Substitutions in a nanobody directed at guanylate kinase

The target is a bacterial guanylate kinase.

Target sequence: MSDTGRLIVFAAPAGAGKTTVIRAVRVRNPEWKFSCSATTRPPRPGEVHGQDYFFLTRPEFMQRVDAGAFLEYEEVHGNMYGTLKAIVDEALRNKNTMVLDLDVKGASNIKRHYPDALTIFIKPPSMEVLKQRLSKRGTDSPEVIHKRLERVEMEMAYMDKFDCIIVNNEIEQAVADVLRCVESKWPLA

Starting nanobody, numbered sequentially rather than by an antibody scheme: QVQLVESGGGLVQAGDSLRLSCAASGRTDSLLAAGWFRQALGKEREFVAVIIFFDDRTYYTDSVKGRFTISRDNAKNTVYLQMNSLKPEDTAVYYCARTTVVLVRLLQSEKAYDYWGQGTQVTVSS

Co-folded model of the target and the binder:
Amino acid sequence: MSDTGRLIVFAAPAGAGKTTVIRAVRVRNPEWKFSCSATTRPPRPGEVHGQDYFFLTRPEFMQRVDAGAFLEYEEVHGNMYGTLKAIVDEALRNKNTMVLDLDVKGASNIKRHYPDALTIFIKPPSMEVLKQRLSKRGTDSPEVIHKRLERVEMEMAYMDKFDCIIVNNEIEQAVADVLRCVESKWPLA
Amino acid sequence: QVQLVESGGGLVQAGDSLRLSCAASGRTDSLLAAGWFRQALGKEREFVAVIIFFDDRTYYTDSVKGRFTISRDNAKNTVYLQMNSLKPEDTAVYYCARTTVVLVRLLQSEKAYDYWGQGTQVTVSS
Repeated sequence: MSDTGRLIVFAAPAGAGKTTVIRAVRVRNPEWKFSCSATTRPPRPGEVHGQDYFFLTRPEFMQRVDAGAFLEYEEVHGNMYGTLKAIVDEALRNKNTMVLDLDVKGASNIKRHYPDALTIFIKPPSMEVLKQRLSKRGTDSPEVIHKRLERVEMEMAYMDKFDCIIVNNEIEQAVADVLRCVESKWPLA
Repeated sequence: QVQLVESGGGLVQAGDSLRLSCAASGRTDSLLAAGWFRQALGKEREFVAVIIFFDDRTYYTDSVKGRFTISRDNAKNTVYLQMNSLKPEDTAVYYCARTTVVLVRLLQSEKAYDYWGQGTQVTVSS
């Protein structure tokens, strides 16, 4: 049994299937908490504060930015999104396992603040497969596709800064590999 | 399910070269890295070399750096260990290992590997 809470941080380039792997892992481990973001976006019908997002007004969000309450934040299409430090700290205090779904820079920030966090990078099966997926998804211009590939290359450069690297070729194997990462970090005594 | 078969071991003299091969069969599409370990008589199994399949990045234990080269042929699902300038202290059973998970800080540990070959003997005489 863990003496403290556990953080499991996932990062992956677009097209690697991060969301699919996280969803499957959570089905197998329903007691694991998921870190929901704070956002200034208005809730949609059926969304629940504290479960889907922490819904804040823009002044409330910026007040927390000024107070240093976020581990990371960004603006996307006019709305702010961020990870509140208090939510992560509460999960650790309660000895929970918490899953974070972040980009490579966000994962690095978490590892800096929480050195005991387990960071998992999900690589694409190959660069060729990823290029095919990115090209087939849209009728994007060559410039947009090139920019996406540059982003992927930047993200792949973070790979060896992670504790664990897996691939999602087959979902059952990917889930088993995540659990092996977890067991490697926190062996069952 | 992955099966690993080593070959290429044998008896050689100090200063000789030898190349070990490790062919993988079965479900190999999720393999992300391969390593070589060795176990001398009366000693614990130790890390020799690893290759990470994504970028062919390699790491070696200090005692073999500059003399041994790990490489692979993806089309044949085969990993090689080229061993040059062999010394009597290189005498060991050599094991090939593969994994579907890269445990970045543990690649030199046996615990990082899912699949193991049966081993091949390398004997280096004076």

All the structures and binding effects described here come from computational prediction, and none has been measured.

We begin with T100W in the binder's CDR3 loop, where Thr100 hydrogen-bonds to the target's Asp177. Predicted binding goes down sharply. The variant cannot be placed on the target with confidence, so its contacts are unknown. A plausible reading is that tryptophan both removes the bonding hydroxyl and adds too much bulk beside the target helix. The starting sequence remains the working design.

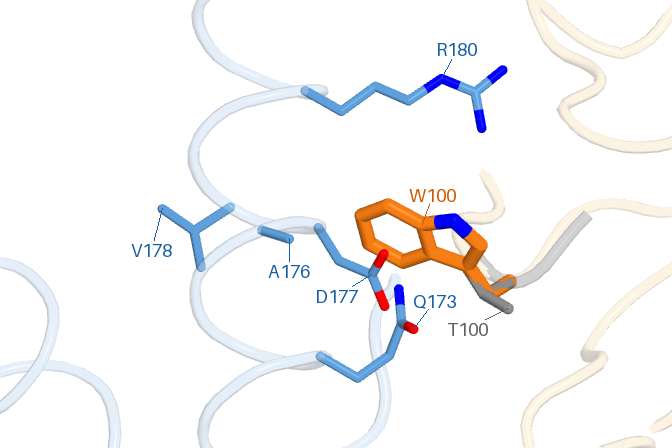
T100W laid onto the earlier design's pose, with the old side chain in gray, the new one in orange, and target residues including Gln173, Asp177 and Arg180 in blue. These views use one predicted model apiece and draw its polar contacts as dashes; the text follows the consensus of the predictions, so the two can differ.

The next design pairs T99Q with R105Y. In the binder, Thr99 hydrogen-bonds to target Arg180, and Arg105 only grazes target Asp163. The variant's affinity is estimated to be far lower than that of the working design. No reliable model of the complex emerges, and the loss cannot be assigned to either substitution alone.

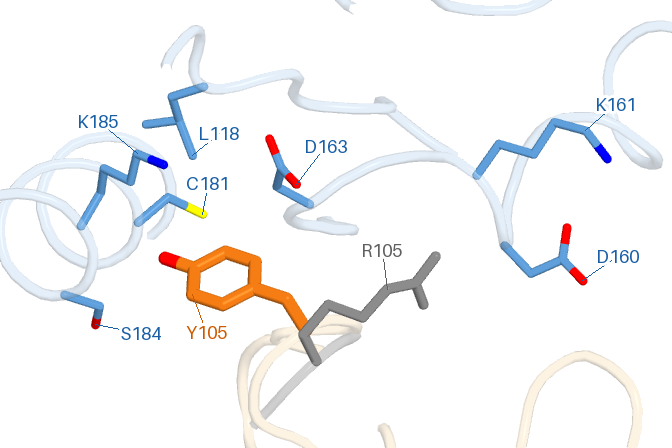
R105Y, shown with target residues including Asp163, Ser184 and Lys185.

Now consider L103R with L107P. The binder's Leu103 rests against target Cys164, Cys181 and Ser184, while its Leu107 has no consistent partner on the target. As a result of the pair, much of the predicted affinity is lost, and the binding geometry becomes uncertain. Arginine may put a charge on a largely nonpolar patch, or proline may distort CDR3, or both.

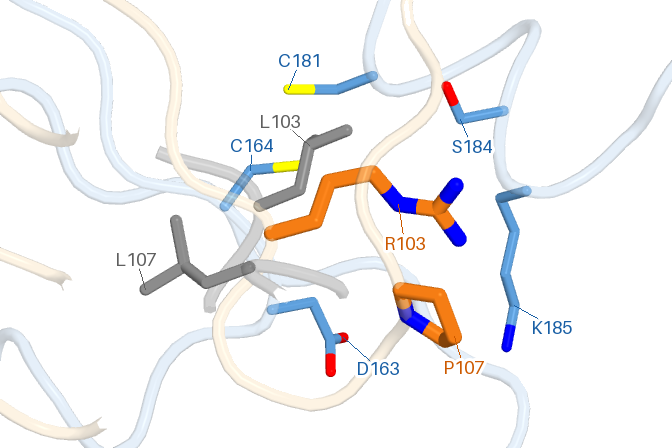
L103R and L107P, with target residues including Cys164, Cys181 and Ser184.

L32D takes us to CDR1, where binder Leu32 lies against Ile165, Ile166 and Val167 on a target strand. This variant is predicted to perform far worse than the working design. It yields no dependable structure, but a likely reason is that a carboxylate gives up water at this hydrophobic surface and gets too little in return.

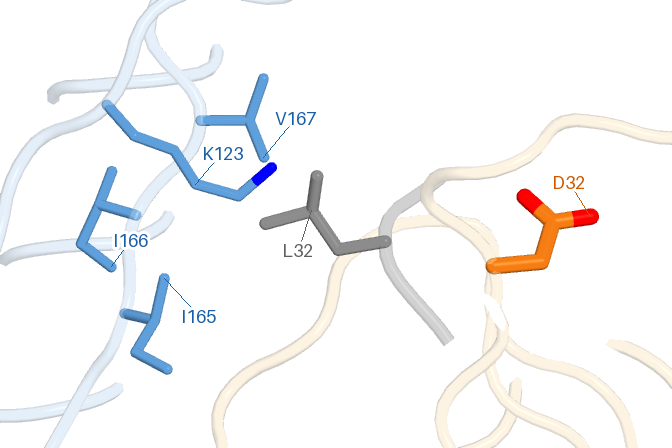
L32D, with target Lys123, Ile165, Ile166 and Val167.

F54G and T100N come together. Phe54, in the binder's CDR2, contacts target Lys123 and Met159, and binder Thr100 has its hydrogen bond to target Asp177. Relative to the working design, the pair makes the modelled interaction much weaker. The new contacts cannot be read with confidence. Glycine removes an aromatic surface and asparagine changes the hydrogen-bonding geometry, so either could be responsible.

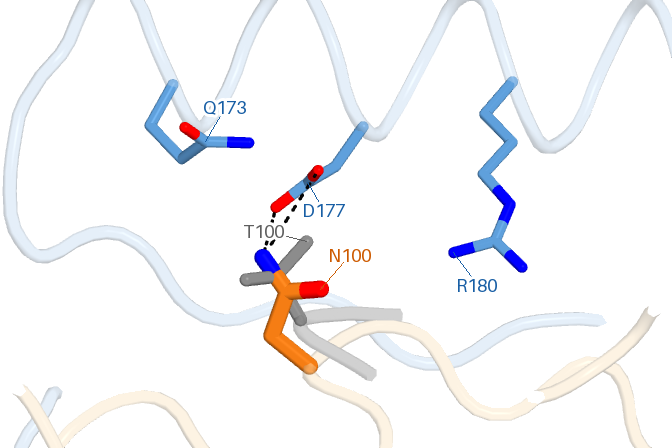
T100N, with target Gln173, Asp177 and Arg180.

L103I exchanges the binder leucine that touches target Cys164, Cys181 and Ser184 for its isomer. In the computed complex this is an affinity-enhancing change, and it enters the working design. Ile103 keeps the same partners. Elsewhere, binder Thr100 gains a hydrogen bond to target Gln173, and binder Arg105 gains one to the backbone of target Ser184. Packing is lost between binder Arg57 and target Asp160, and between binder Val104 and target Ile165. Perhaps the β-branched side chain seats the loop a little differently while keeping the patch covered.

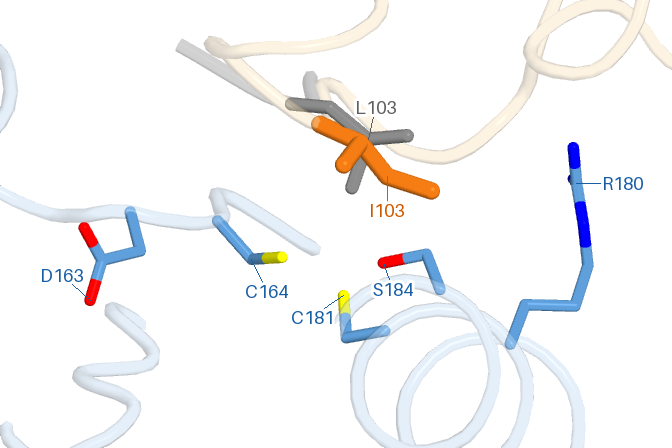
L103I, with target residues including Cys164, Cys181 and Ser184.

D114N alters a CDR3 aspartate that forms a salt bridge with target Arg180 and also lies near the negatively charged target Asp177. Predicted binding goes up, so the working design now carries L103I and D114N. The binder's Asn114 leans against Arg180 without the ion pair. Relief of the repulsion from Asp177 may outweigh that loss, a reminder to judge a salt bridge together with the charges around it.

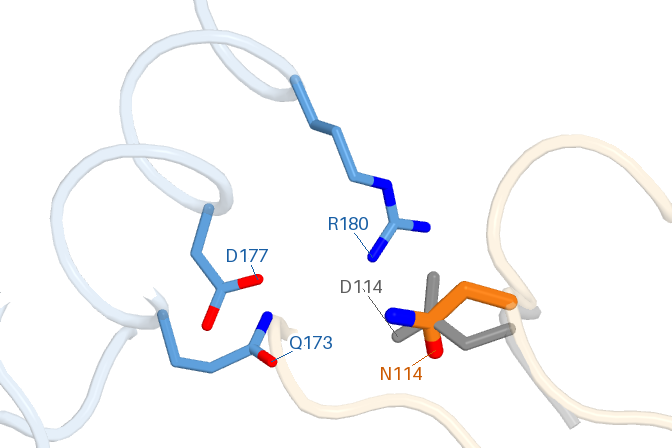
D114N, with target Gln173, Asp177 and Arg180.

L32D is tried on this new background, where binder Leu32 still covers target Ile165, Ile166 and Val167. Affinity is estimated to be far below that of the working design. This time there is a structure to inspect. Binder Asp32 forms a salt bridge with target Lys123 and still touches Val167, but leaves both isoleucines. Binder Ser30 loses its hydrogen bond to target Asn169, and binder Asp29 now bonds to that residue through its side chain instead of its backbone. The new ion pair apparently cannot repay the lost hydrophobic contact.

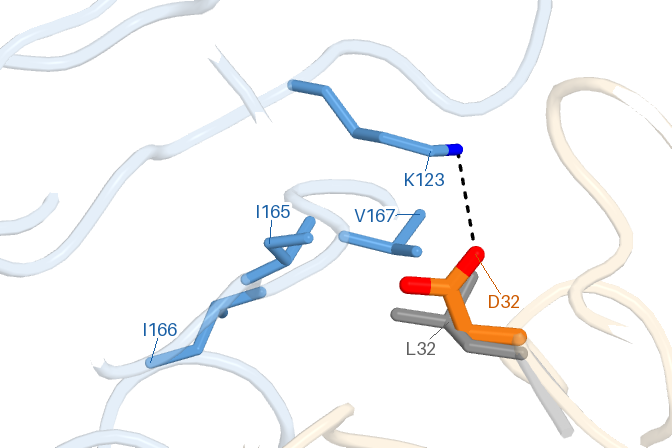
L32D, with target Lys123 and the strand from Ile165 to Val167.

Next, S30T accompanies F54V. Binder Ser30 hydrogen-bonds to target Asn169, and binder Phe54 now sits against target Met159 and Ile165. With these substitutions, predicted affinity is lost. Thr30 touches target Val167 and Asn169 without the hydrogen bond, while Val54 meets target Lys123 and Met159 but not Ile165. The missing bond and the smaller hydrophobic side chain are both candidate causes.

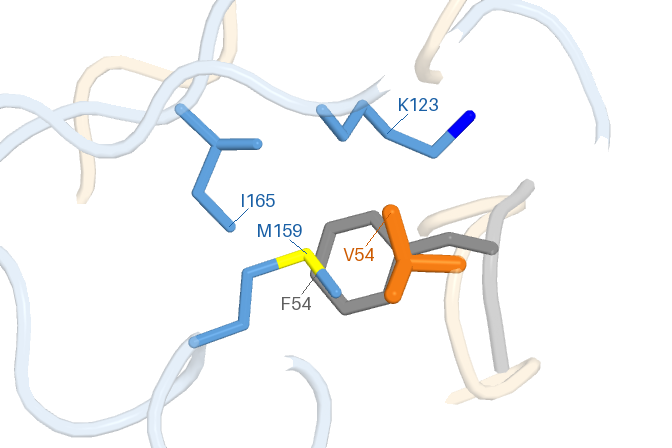
F54V, with target Lys123, Met159 and Ile165.

T99N and V101F both fall in the binder's CDR3. Thr99 by now only brushes target Arg180, whereas Val101 nestles against target Ile166 and Asp177. The variant is expected to perform far worse than the working design, and no trustworthy arrangement of the complex is found. A phenyl ring may be too large for the valine's space, although a contribution from T99N cannot be excluded.

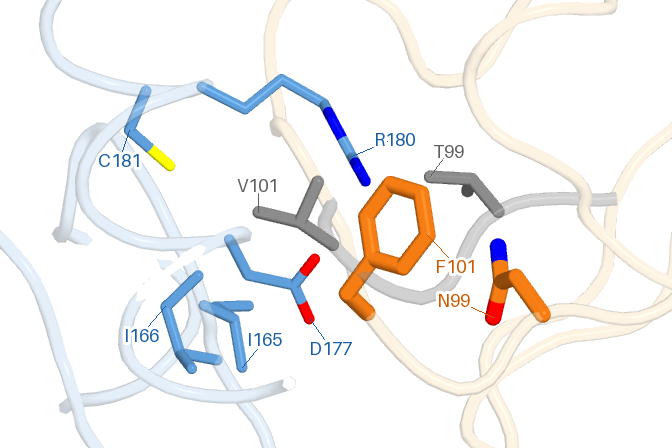
V101F and T99N, with target residues including Ile166, Asp177 and Arg180.

I103R replaces the binder isoleucine that, in the current model, contacts target Cys164 and Ser184. It makes the predicted interaction much weaker than in the working design, and the binder's placement is unresolved. Arginine at this position is thus damaging even without L107P. The site seems to suit a compact hydrophobic side chain rather than a long, charged one.

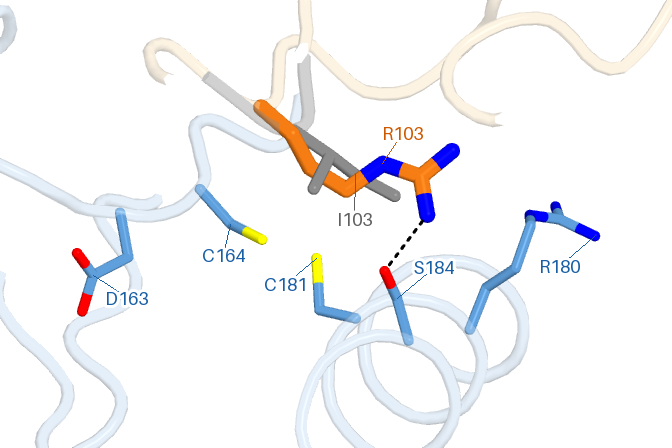
I103R, with target residues including Cys164, Arg180 and Ser184.

Y113V changes a CDR3 tyrosine that makes only glancing contact with target Arg180. In the modelled complex it is a strongly affinity-reducing change. Binder Val113 is just as marginal to the interface. Elsewhere, binder Leu106 reaches target Ser184, binder Asn114 trades packing for a hydrogen bond with Arg180, and binder Asp29 switches from backbone to side chain in bonding to target Asn169. These contacts do not explain so large a loss. The tyrosine may help hold the loop in shape.

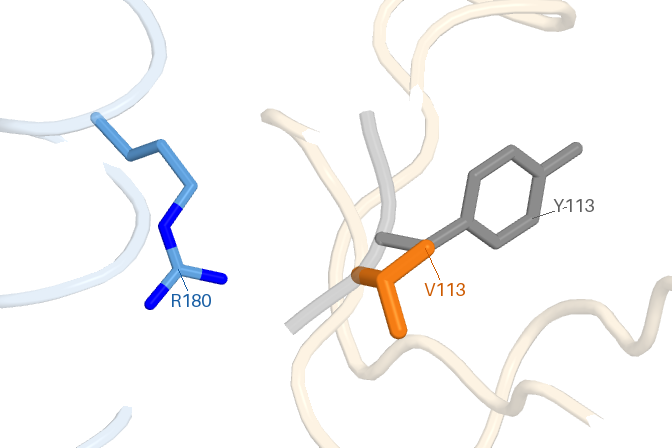
Y113V, with target Arg180.

V101I adds a methylene group to the binder valine lying against target Ile166 and Asp177. Computed binding goes down steeply. Ile101 keeps both partners and also reaches target Cys181. However, binder Arg105 loses its hydrogen bond to the backbone of target Ser184 and comes near the like charge of target Lys185, and binder Asp29 makes the same switch as before. The inference is that this site has little spare room, so even a small addition displaces the loop.

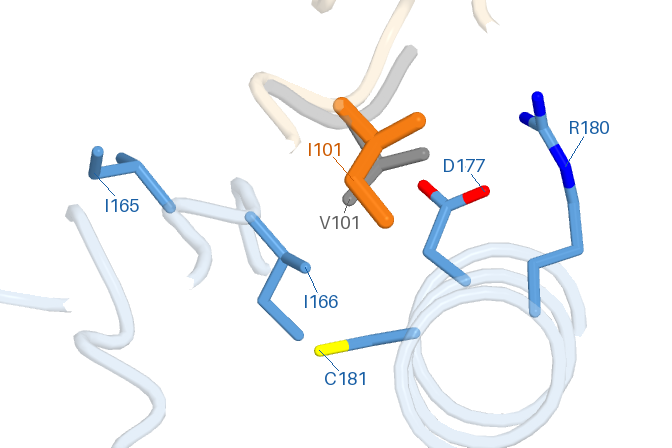
V101I, with target residues including Ile166, Asp177 and Cys181.

V104R arrives with A112G. Binder Val104 touches target Asp163 and shares a backbone-to-backbone hydrogen bond with it, while the backbone of binder Ala112 bonds to target Arg180. As a result of the pair, predicted affinity is gained, and both join the working design. Arg104 preserves the Asp163 contacts, lies along target Asp160, and hydrogen-bonds to the backbone of target Met159 and Phe162. Gly112 scarcely reaches Arg180. A long, positive hydrogen-bond donor plausibly suits this acidic region, but neither substitution is tested alone, so the credit belongs to the pair.

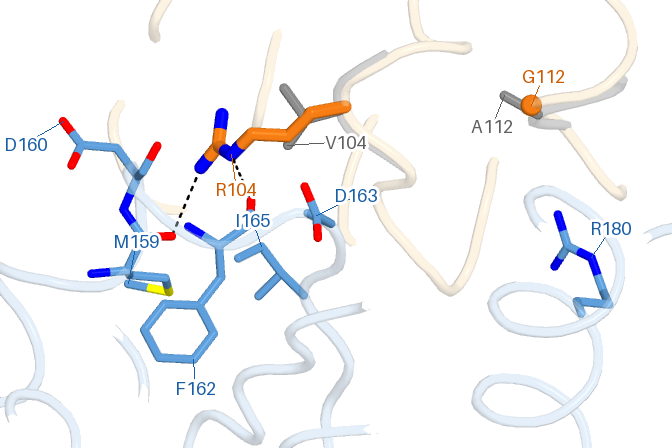
V104R and A112G, with target residues including Met159, Asp160, Phe162, Asp163 and Arg180.

N114E puts an acid in place of the binder asparagine that rests on target Arg180. The variant's affinity is estimated to be close to that of the working design, which keeps Asn114. Glu114 forms a salt bridge with Arg180 but also lies near target Asp177. Attraction and repulsion may roughly cancel, with the longer glutamate perhaps managing the compromise better than aspartate does.

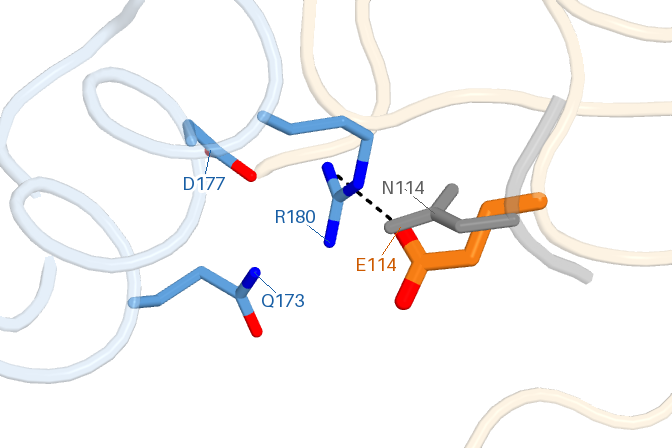
N114E, with target Gln173, Asp177 and Arg180.

T99D is combined with T100Y. Binder Thr99 has only slight contact with target Arg180, while binder Thr100 hydrogen-bonds to target Gln173 and Asp177. The variant is predicted to perform far worse than the working design. Asp99 gains a salt bridge with Arg180, but Tyr100 loses the hydrogen bonds and merely skims Asp177 and the target strand from Ile165 to Val167. Some packing is added elsewhere, and binder Asp29 loses its backbone bond to target Asn169. Given T100W, the loss of threonine is the likelier cause, though the two substitutions are not separated.

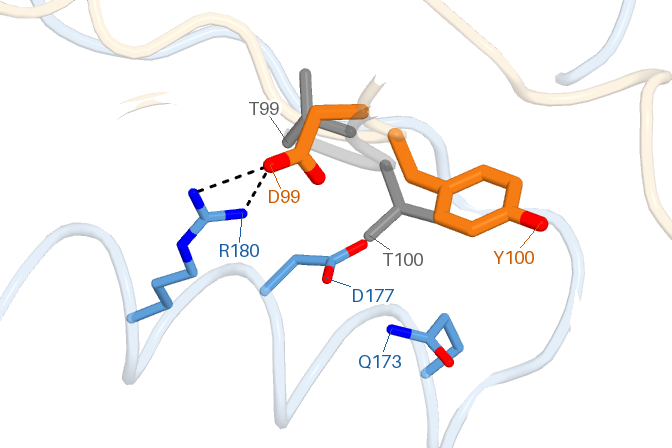
T100Y and T99D, with target Gln173, Asp177 and Arg180.

The best design overall carries L103I, V104R, A112G and D114N. It is predicted to bind far better than the starting nanobody, and its interface is modelled with confidence.

Final sequence: QVQLVESGGGLVQAGDSLRLSCAASGRTDSLLAAGWFRQALGKEREFVAVIIFFDDRTYYTDSVKGRFTISRDNAKNTVYLQMNSLKPEDTAVYYCARTTVVIRRLLQSEKGYNYWGQGTQVTVSS

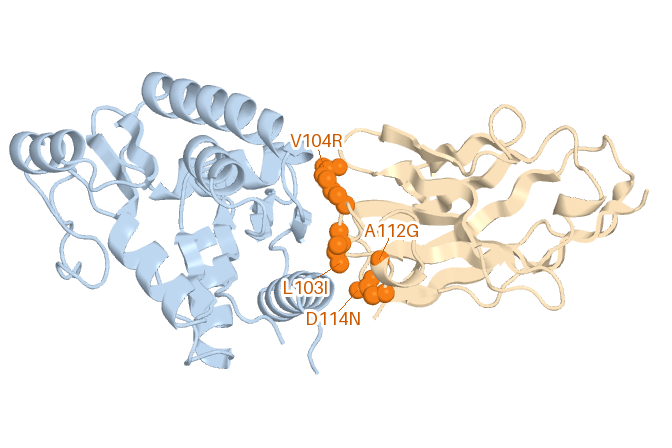
The whole final complex, with the target in pale blue, the binder in pale orange, and the side chains that differ from the start as orange spheres.

What the predictions favor is a binder whose CDR3 runs alongside the target segment from Asp163 to Val167, with binder Val102 and Arg104 making backbone hydrogen bonds to target Ile165 and Asp163, respectively. Closely fitted hydrophobic side chains surround this pairing. On the binder, these are leucine at 32 over the target strand, valine at 101 against target Ile166, and isoleucine in preference to leucine at 103, against target Cys164, Cys181 and Ser184. Binder Phe54, beside target Met159, also appears worth keeping, although it is only ever changed along with another residue.

Among the binder's polar positions, the predictions favor a small hydroxyl-bearing threonine at 100 for target Gln173 and Asp177, and retain Ser30 for target Asn169. Arginine at 104, tested together with glycine at 112, suits the acidic surface around target Asp160 and Asp163. At binder position 114, asparagine is preferred to aspartate, and glutamate does about as well as asparagine.

The binder changes to avoid, on this computed evidence, are an acid at 32, arginine at 103, a large aromatic at 100, extra bulk at 101, and shrinking Tyr113 to valine despite its slight contact with the target. An added salt bridge is not in itself a reason to expect tighter binding, since none of the designs that gain one, at binder positions 32, 99 or 114, is predicted to improve.